Scientist: The target is a type 11 methyltransferase from Oscillatoriales: MFAESPSPTQGEMSYSESEMMEFSVFRKKNARWFERNHQIIDYLIQKTALRPGGKILDLGSGTGHMAKSFIEKGFDAVCVEPSNEGRKILTEYELVNYPYLHSIPDREKFDAIMLSEVIEHLPSPVETLKEAKGRLTDRGIIFITTPCSRGIKAILRLKNSAAYAERTHIHFFTSKSLAKSFQLAGFSKYERQNVDFMVPGRSSLMKNLDKVLYYVDLNPHLIYLGFN

The starting binder is a nanobody: QVQLVESGGGLVQAGGSLRLSCTASGRTSSIYQVAWFRQAPGKEREFLATVNLPDGSTYYMDSVKGRFTISRDKGKNTVYLQMDSLKPEDTAVYYCTAKLKGSSRFGYWGQGTQVTVSS

Predicted complex (target, then binder):
Amino acid sequence: MFAESPSPTQGEMSYSESEMMEFSVFRKKNARWFERNHQIIDYLIQKTALRPGGKILDLGSGTGHMAKSFIEKGFDAVCVEPSNEGRKILTEYELVNYPYLHSIPDREKFDAIMLSEVIEHLPSPVETLKEAKGRLTDRGIIFITTPCSRGIKAILRLKNSAAYAERTHIHFFTSKSLAKSFQLAGFSKYERQNVDFMVPGRSSLMKNLDKVLYYVDLNPHLIYLGFN
Amino acid sequence: QVQLVESGGGLVQAGGSLRLSCTASGRTSSIYQVAWFRQAPGKEREFLATVNLPDGSTYYMDSVKGRFTISRDKGKNTVYLQMDSLKPEDTAVYYCTAKLKGSSRFGYWGQGTQVTVSS
């Protein structure tokens, strides 16, 4: 007999009331991010070869809401977060984490590497992309979102616009400068994506305007895929 | 540690239904996610569906959405996969798997149960 006999059940597959409360608070604090992340993940599954059961790297993970969103959709996930405080939070939420990309064992490769709202904060974006490219599986992708410095709201300098309030970044990217960063990092295939994930409840008219703004490079966000 | 045992597989005609069970034992309070995968001969292992235990949320691949339903019985440490409208293409070995608290990876797998759908 080679199959293991079932053991009697020793407890419930459930969380305690305090654990359930903790998860609820995390989701409430990150609710906008979870909605956005779910749209992104569904888009990547439809647009690329990325499939649940694959392995992703959340590079610059912060609180880990992106990695957690992928895990909820059946992926394995690893986080990179330089701050000790951030990694403590990641560990508290049961996320595998490292301080740097080079801290991950060399054999580990990823089907997707996520830089969601991260690249504008990096001191060396091209070098980071180059290092990340070396961590992709053969069919792996890199996904980047970042604010566009040529977005219509930033160009108009509207005082109450999100662009005006959120422009504390080290780097300001355009479609051309992000494409150049991919090129310098050694990617032979990369594409701008003509979508926006951050505006729930946006009317059909506003969604069509976003597509026009992508066409003329005035959309307030840049979204790119890089392919290994 | 955690052990997972699948059951409920078998032979069924196209259009028919089966309900698979995944019974967990050991340190079952450490489990926070359970998923079903399958592997047909000569193919890579394919994700099908998952249930997230903290909030009960589920997720399905489009290829099975509407035909397969994942659910759990809190009192029996069991997760089910109800498979309806089965097709010959659903013939595979079906595996359940779990992620534990403190891990972002599926670390525990059952032995698998065969499902064969005749044309």
């Amino acid at each position: 007999m080679f199959a293991e006999s079932p053991s009697p059940t020793q407890g419930e597959m459930s969380y305690s009331e305090s654990e359930m409360m903790e998860f609820s608070v995390f989701r409430k604090k990150n609710a906008r991010w979870f909605e956005r992340n779910h749209q992104i993940i569904d888009y990547l599954i439809q647009k690329t070869a990325l499939r649940p059961g694959g392995k992703i790297l959340d590079l610059g993970s912060g609180t880990g809401h992106m990695a957690k969103s992928f895990i909820e959709k059946g992926f394995d996930a690893v986080c990179v977060e330089p701050s000790n405080e951030g990694r403590k939070i990641l560990t508290e939420y049961e996320l595998v984490n490292y301080p740097y990309l080079h801290s991950i064992p060399d054999r580990e490769k990823f089907d997707a590497i996520m830089l969601s709202e991260v690249i504008e904060h990096l001191p060396s974006p091209v070098e980071t992309l180059k290092e990340a490219k070396g961590r992709l599986t053969d069919r792996g992708i890199i996904f980047i979102t970042t604010p566009c410095s040529r977005g219509i709201k930033a160009i108009l300098r509207l005082k109450n616009s999100a662009a005006y309030a959120e422009r504390t970044h080290i780097h300001f990217f355009t479609s051309k400068s992000l494409a150049k960063s991919f090129q310098l990092a050694g990617f032979s295939k990369y594409e701008r994506q003509n979508v926006d994930f951050m505006v729930p409840g946006r009317s059909s008219l506003m969604k069509n305007l976003d597509k026009v703004l992508y066409y003329v490079d005035l959309n307030p966000h840049l979204i790119y895929l890089g392919f290994n | 540690q955690v052990q997972l045992v699948e059951s409920g597989g078998g032979l069924v005609q196209a259009g028919g239904s089966l309900r698979l069970s995944c019974t967990a034992s050991g340190r079952t309070s450490s489990i926070y996610q359970v998923a079903w995968f399958r592997q047909a001969p000569g193919k890579e292992r394919e994700f099908l569906a998952t249930v997230n235990l903290p909030d009960g949320s589920t997720y399905y691949m489009d290829s099975v959405k509407g035909r397969f339903t994942i659910s759990r019985d809190k009192g029996k440490n069991t997760v089910y996969l109800q498979m309806d409208s089965l097709k010959p293409e659903d013939t595979a070995v079906y595996y359940c798997t779990a992620k534990l608290k403190g891990s972002s990876r599926f670390g525990y797998w059952g032995q698998g149960t065969q499902v064969t759908v005749s044309s």

Where do they meet?

Colleague: Numbering each chain sequentially, the binder's CDR3 lies against target Ile71 to Ala77, while CDR1 and CDR2 reach toward target Tyr15. All structures and binding outcomes here are computed predictions, not measurements.

Scientist: Binder Tyr32 and Pro54 touch target Tyr15, and binder Arg105 pairs with target Glu108. Should Y32R/P54K/R105W bind worse than our starting baseline?

Colleague: Yes, it is predicted to be far worse. No reliable pose emerges, so contacts cannot explain why, though losing two packing rings and a salt bridge could be costly.

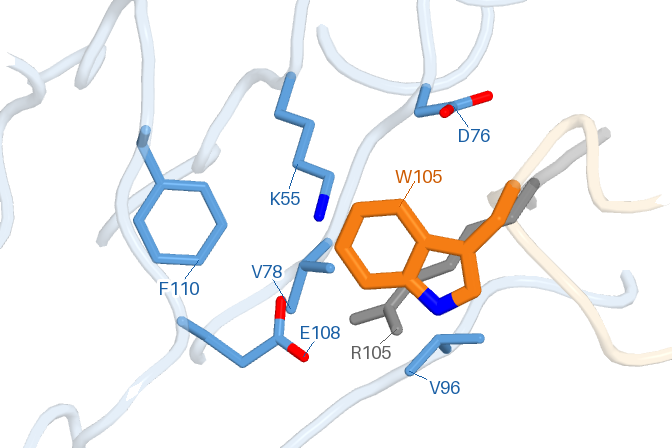
R105W near target Asp76 and Glu108, with the old side chain gray, the new one orange and target residues blue. Throughout, dashed lines are the polar contacts of just the one model drawn; the text follows the consensus of the predictions, so the two can differ.

Scientist: Binder Pro54 also meets target Phe23, Lys101 pairs with target Glu19, and Ser103 grazes target Val96. Does P54V/K101Y/S103Y leave affinity intact?

Colleague: No, predicted affinity drops sharply, and the binder's placement is uncertain. Removing a positive charge beside acidic residues may contribute.

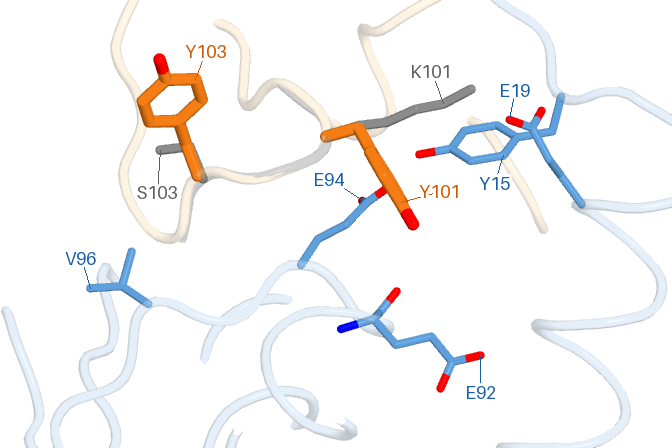
K101Y/S103Y laid onto the baseline pose, near target Glu19, Glu94 and Val96.

Scientist: Binder Ser29 skims target Glu12, Gln33 hydrogen-bonds to the target's Ile71 backbone, and Ser104 to its Ala77 and Val96 backbones. Is S29H/Q33N/S104R better or worse?

Colleague: Far worse in the prediction, with no dependable pose. Asparagine may fall short, or arginine may crowd the serine's niche.

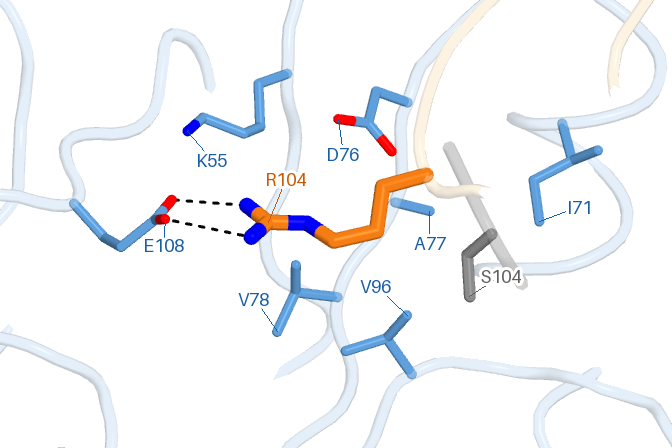
S104R near target Ile71, Ala77 and Val96.

Scientist: What would you anticipate from S29R/Y32W/G102Y? Binder Tyr32 rests against target Tyr15 and Ile71, while the serine and glycine make only faint contact.

Colleague: A decline in predicted binding. Binder Arg29 gains a salt bridge to target Glu19, Trp32 meets target Tyr15, Glu19 and Phe23, and Tyr102 meets target Glu94. But binder Pro54 and Lys101 leave target Tyr15, suggesting that the bulk displaces existing contacts.

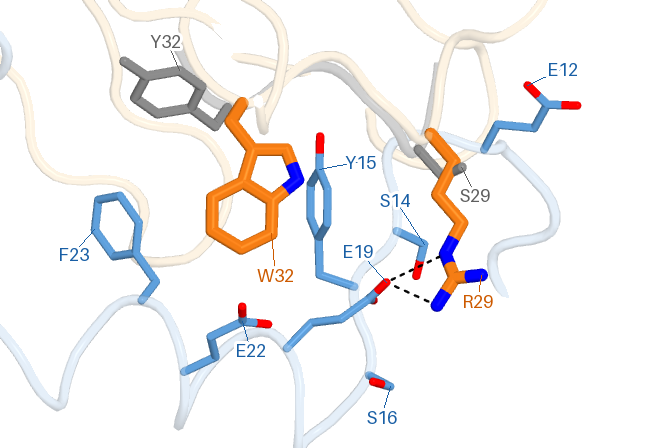
S29R/Y32W near target Tyr15, Glu19 and Phe23.

Scientist: Binder Gly26 has no lasting contact, while Lys101 touches target Tyr15 and Glu94 besides pairing with Glu19. Does G26N/K101W improve binding?

Colleague: No, modelled binding declines. Binder Trp101 keeps those neighbours, but a hydrogen bond replaces the salt bridge. This acidic patch probably prefers a positive charge.

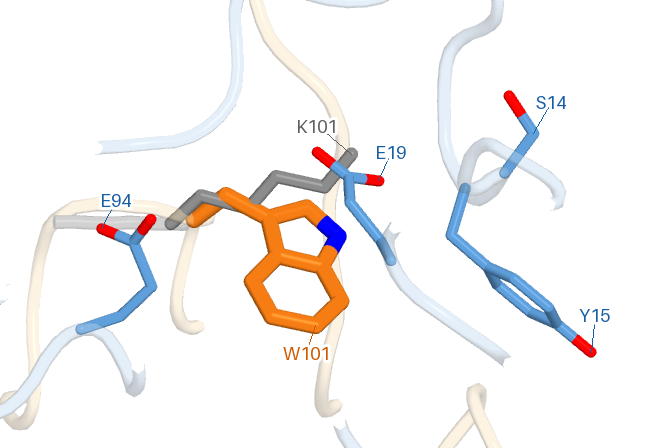
K101W among target Tyr15, Glu19 and Glu94.

Scientist: Binder Asn52 hydrogen-bonds to the target's Glu72 backbone, and Pro54 lies against target Tyr15 and Phe23. Which way does N52V/P54L shift affinity?

Colleague: Neither way; predicted affinity is about the same, so the baseline stays. Valine loses the hydrogen bond while leucine adds contact with target Met20, and these effects may cancel.

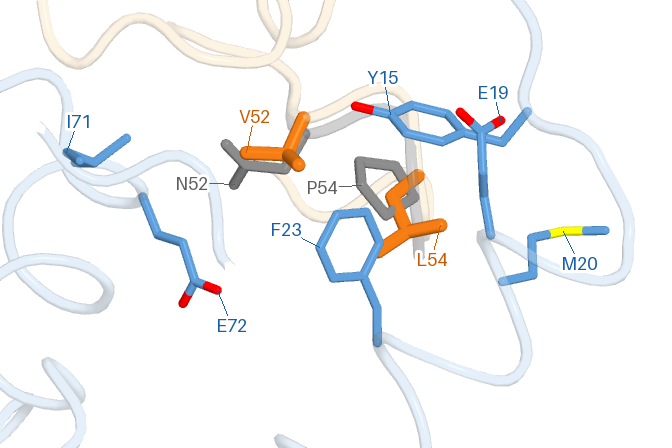
N52V/P54L near target Tyr15, Met20, Phe23 and Glu72.

Scientist: Binder Tyr59 leans on target Lys73, and Arg105 sits by target Asp76 and Glu108. Should Y59W/R105E bind worse than the baseline?

Colleague: Yes, weaker binding is expected. Tryptophan keeps the lysine contact, but binder Glu105 loses the salt bridge to target Glu108 and is plausibly repelled by target Asp76.

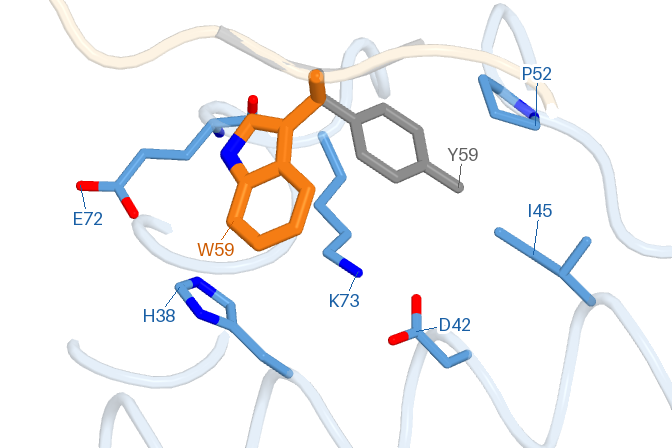
Y59W near target Ile45 and Lys73.

Scientist: Does P54K/G102H preserve affinity? The proline touches target Tyr15 and Phe23, and the glycine just brushes target Glu94.

Colleague: No, computed affinity drops. Lysine keeps both aromatic neighbours and histidine settles against the glutamate, but binder Asn52 loses its packing against target Glu72. A charge may suit that aromatic patch poorly.

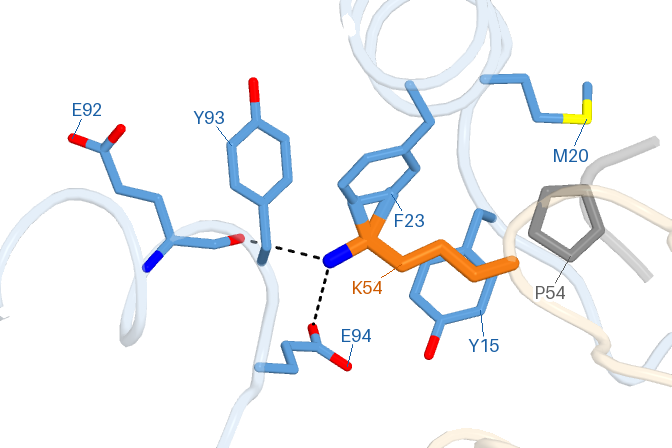
P54K beside target Tyr15 and Phe23.

Scientist: Binder Asp55, Lys99 and Lys101 form salt bridges with target Arg27, Asp76 and Glu19, respectively. Does D55E/K99R/K101R bind better or worse?

Colleague: Far better, by prediction, and this mutant becomes the baseline. All three bridges survive, although binder Arg105 loses its own. Binder Arg99 adds packing against target Ile71, and Arg101 a hydrogen bond to target Tyr15. Longer side chains of the same charge may reach their partners more easily, but no single change can take the credit.

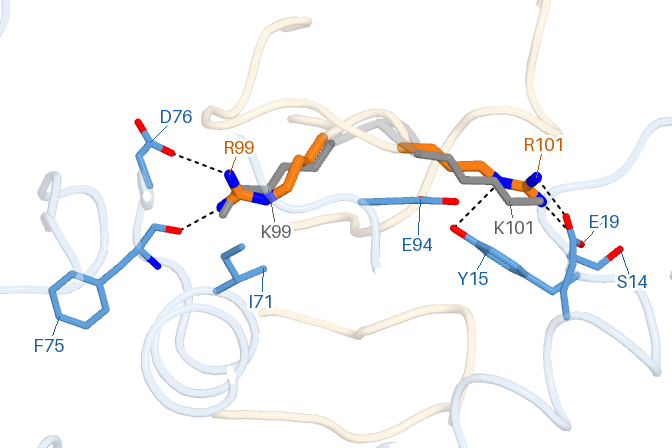
K99R/K101R near target Tyr15, Glu19, Ile71 and Asp76.

Scientist: Now binder Tyr32 contacts target Phe23 and Lys68, Leu53 touches target Met13, and Tyr59 still meets target Lys73. What do you expect from Y32D/L53Y/Y59D?

Colleague: A steep decline in predicted binding, with no trustworthy pose to interpret. Short, charged aspartates probably cannot replace two aromatic surfaces.

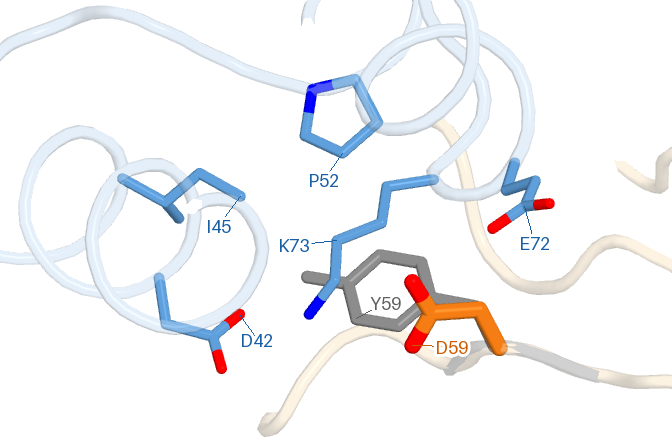
Y59D laid onto the baseline pose, near target Glu72 and Lys73.

Scientist: Does Y59K/F106T improve on the baseline? Besides that tyrosine against target Lys73, it replaces binder Phe106, which covers target Gly74.

Colleague: No, predicted binding falls a long way, and the pose is unresolved. Two rings disappear, and the new lysine could repel the target's.

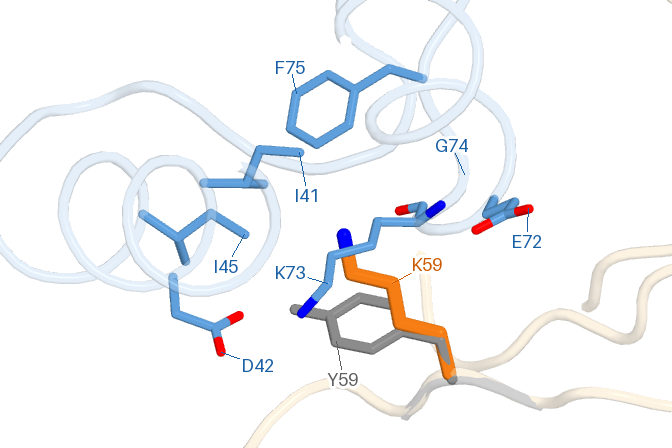
Y59K laid onto the baseline pose, near target Asp42 and Lys73.

Scientist: Binder Pro54 still touches target Tyr15 and Phe23, while Phe106 covers target Gly74 and bonds through its backbone to target Asp76. Predict the direction for P54L/F106W.

Colleague: Upward; predicted affinity rises, making this the baseline. Binder Trp106 keeps those contacts, adds a hydrogen bond to the target's Gly74 backbone and rests against its Asp76. Binder Leu54 only grazes target Glu19 and Met20. The larger ring with its NH donor is a plausible reason, though neither change appears alone.

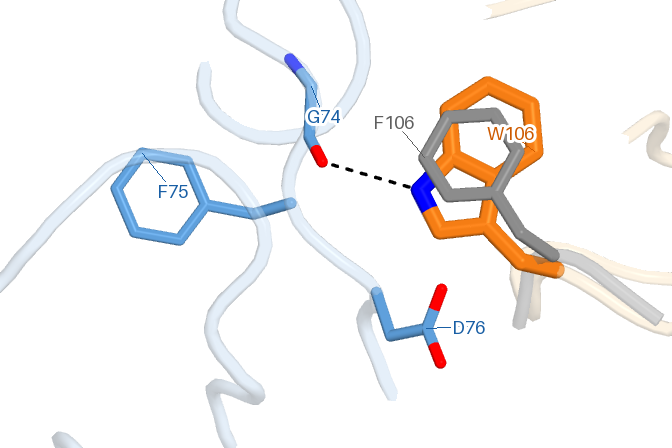
F106W beside target Gly74, Phe75 and Asp76.

Scientist: Here binder Ser104 bonds to the target backbone at Ala77, Glu94 and Val96, and Arg105 again pairs with target Glu108. Should S104R/R105W bind worse?

Colleague: Yes, far worse, as modelled. Binder Arg104 takes over the salt bridge, and Trp105 lies against target Lys55 and Asp76. The serine's hydrogen bonds vanish, however, suggesting that the loop no longer fits closely against the target's strands.

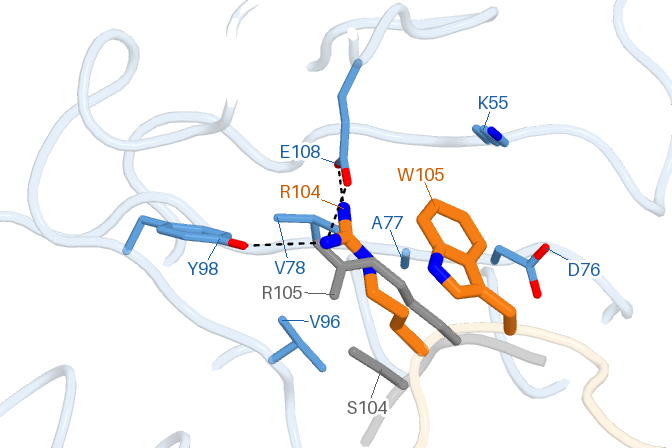
S104R/R105W near target Asp76, Ala77, Val96 and Glu108.

Scientist: Binder Leu53 and Leu54 make little or no contact, while Trp106 engages target Gly74 and Asp76. Does L53F/L54F/W106F leave affinity intact?

Colleague: No, expected affinity drops. Binder Phe54 packs broadly, including against target Tyr15 and Phe23, but Phe106 loses the hydrogen bond to target Gly74. That fits a preference for tryptophan without proving it.

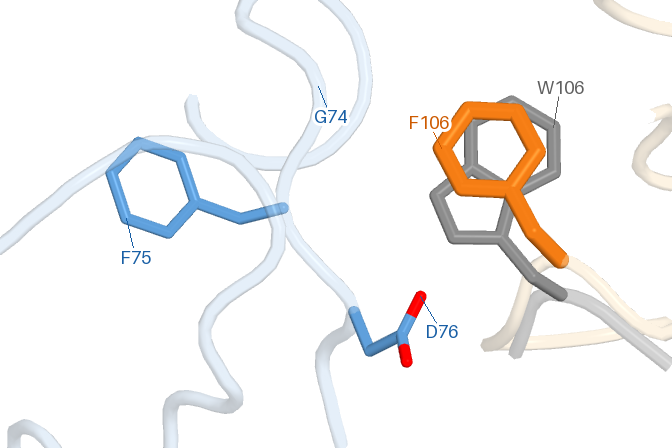
W106F beside target Gly74 and Asp76.

Scientist: Binder Ser30 and Leu53 lack stable contacts, and Ser103 only skims target Glu94 and Val96. Is S30G/L53V/S103G better or worse?

Colleague: Worse; predicted binding drops. None of the new residues holds a contact, and binder Ser104 loses its backbone bond to target Glu94. A neighbouring glycine may make the loop too flexible.

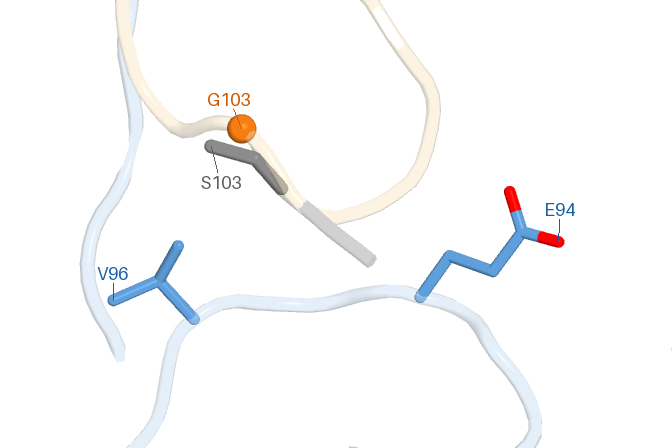
S103G near target Glu94 and Val96.

Scientist: Which design is best overall?

Colleague: The one carrying P54L/D55E/K99R/K101R/F106W, predicted to bind far better than the start: QVQLVESGGGLVQAGGSLRLSCTASGRTSSIYQVAWFRQAPGKEREFLATVNLLEGSTYYMDSVKGRFTISRDKGKNTVYLQMDSLKPEDTAVYYCTARLRGSSRWGYWGQGTQVTVSS

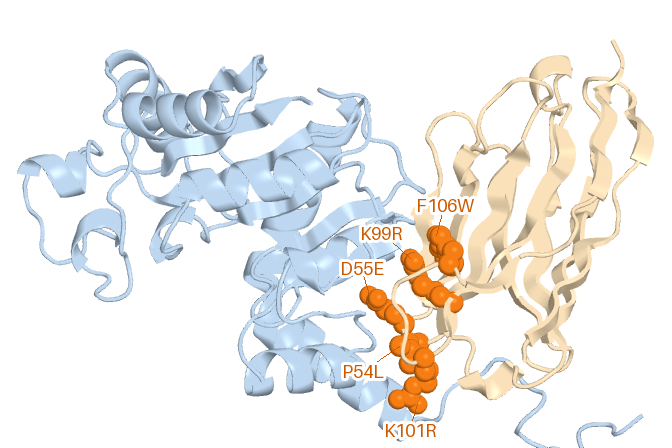
The whole final complex, with the target pale blue, the binder pale orange and changed side chains as orange spheres.

Scientist: So what does this target want from a binder?

Colleague: The predictions favor a closely fitted CDR3, although every mutant combines changes, so individual preferences are inferences. They point to arginines at binder positions 99 and 101, facing target Asp76, Glu19 and Glu94, and another at 105 for target Glu108. They favor a small serine at 104, bonding to the target backbone, and tryptophan at 106 over target Gly74.

Outside that loop, they support keeping binder Tyr32, Gln33 and Tyr59, with a hydrophobic residue such as leucine at 54. Binder framework residues Phe37, Phe47 and Met61 cover the target's Pro52 and Gly53, but are never varied. The predictions discourage bulk at binder positions 102 to 104, glycine at 103, removing CDR3's positive charges, and trading interface rings for charged side chains.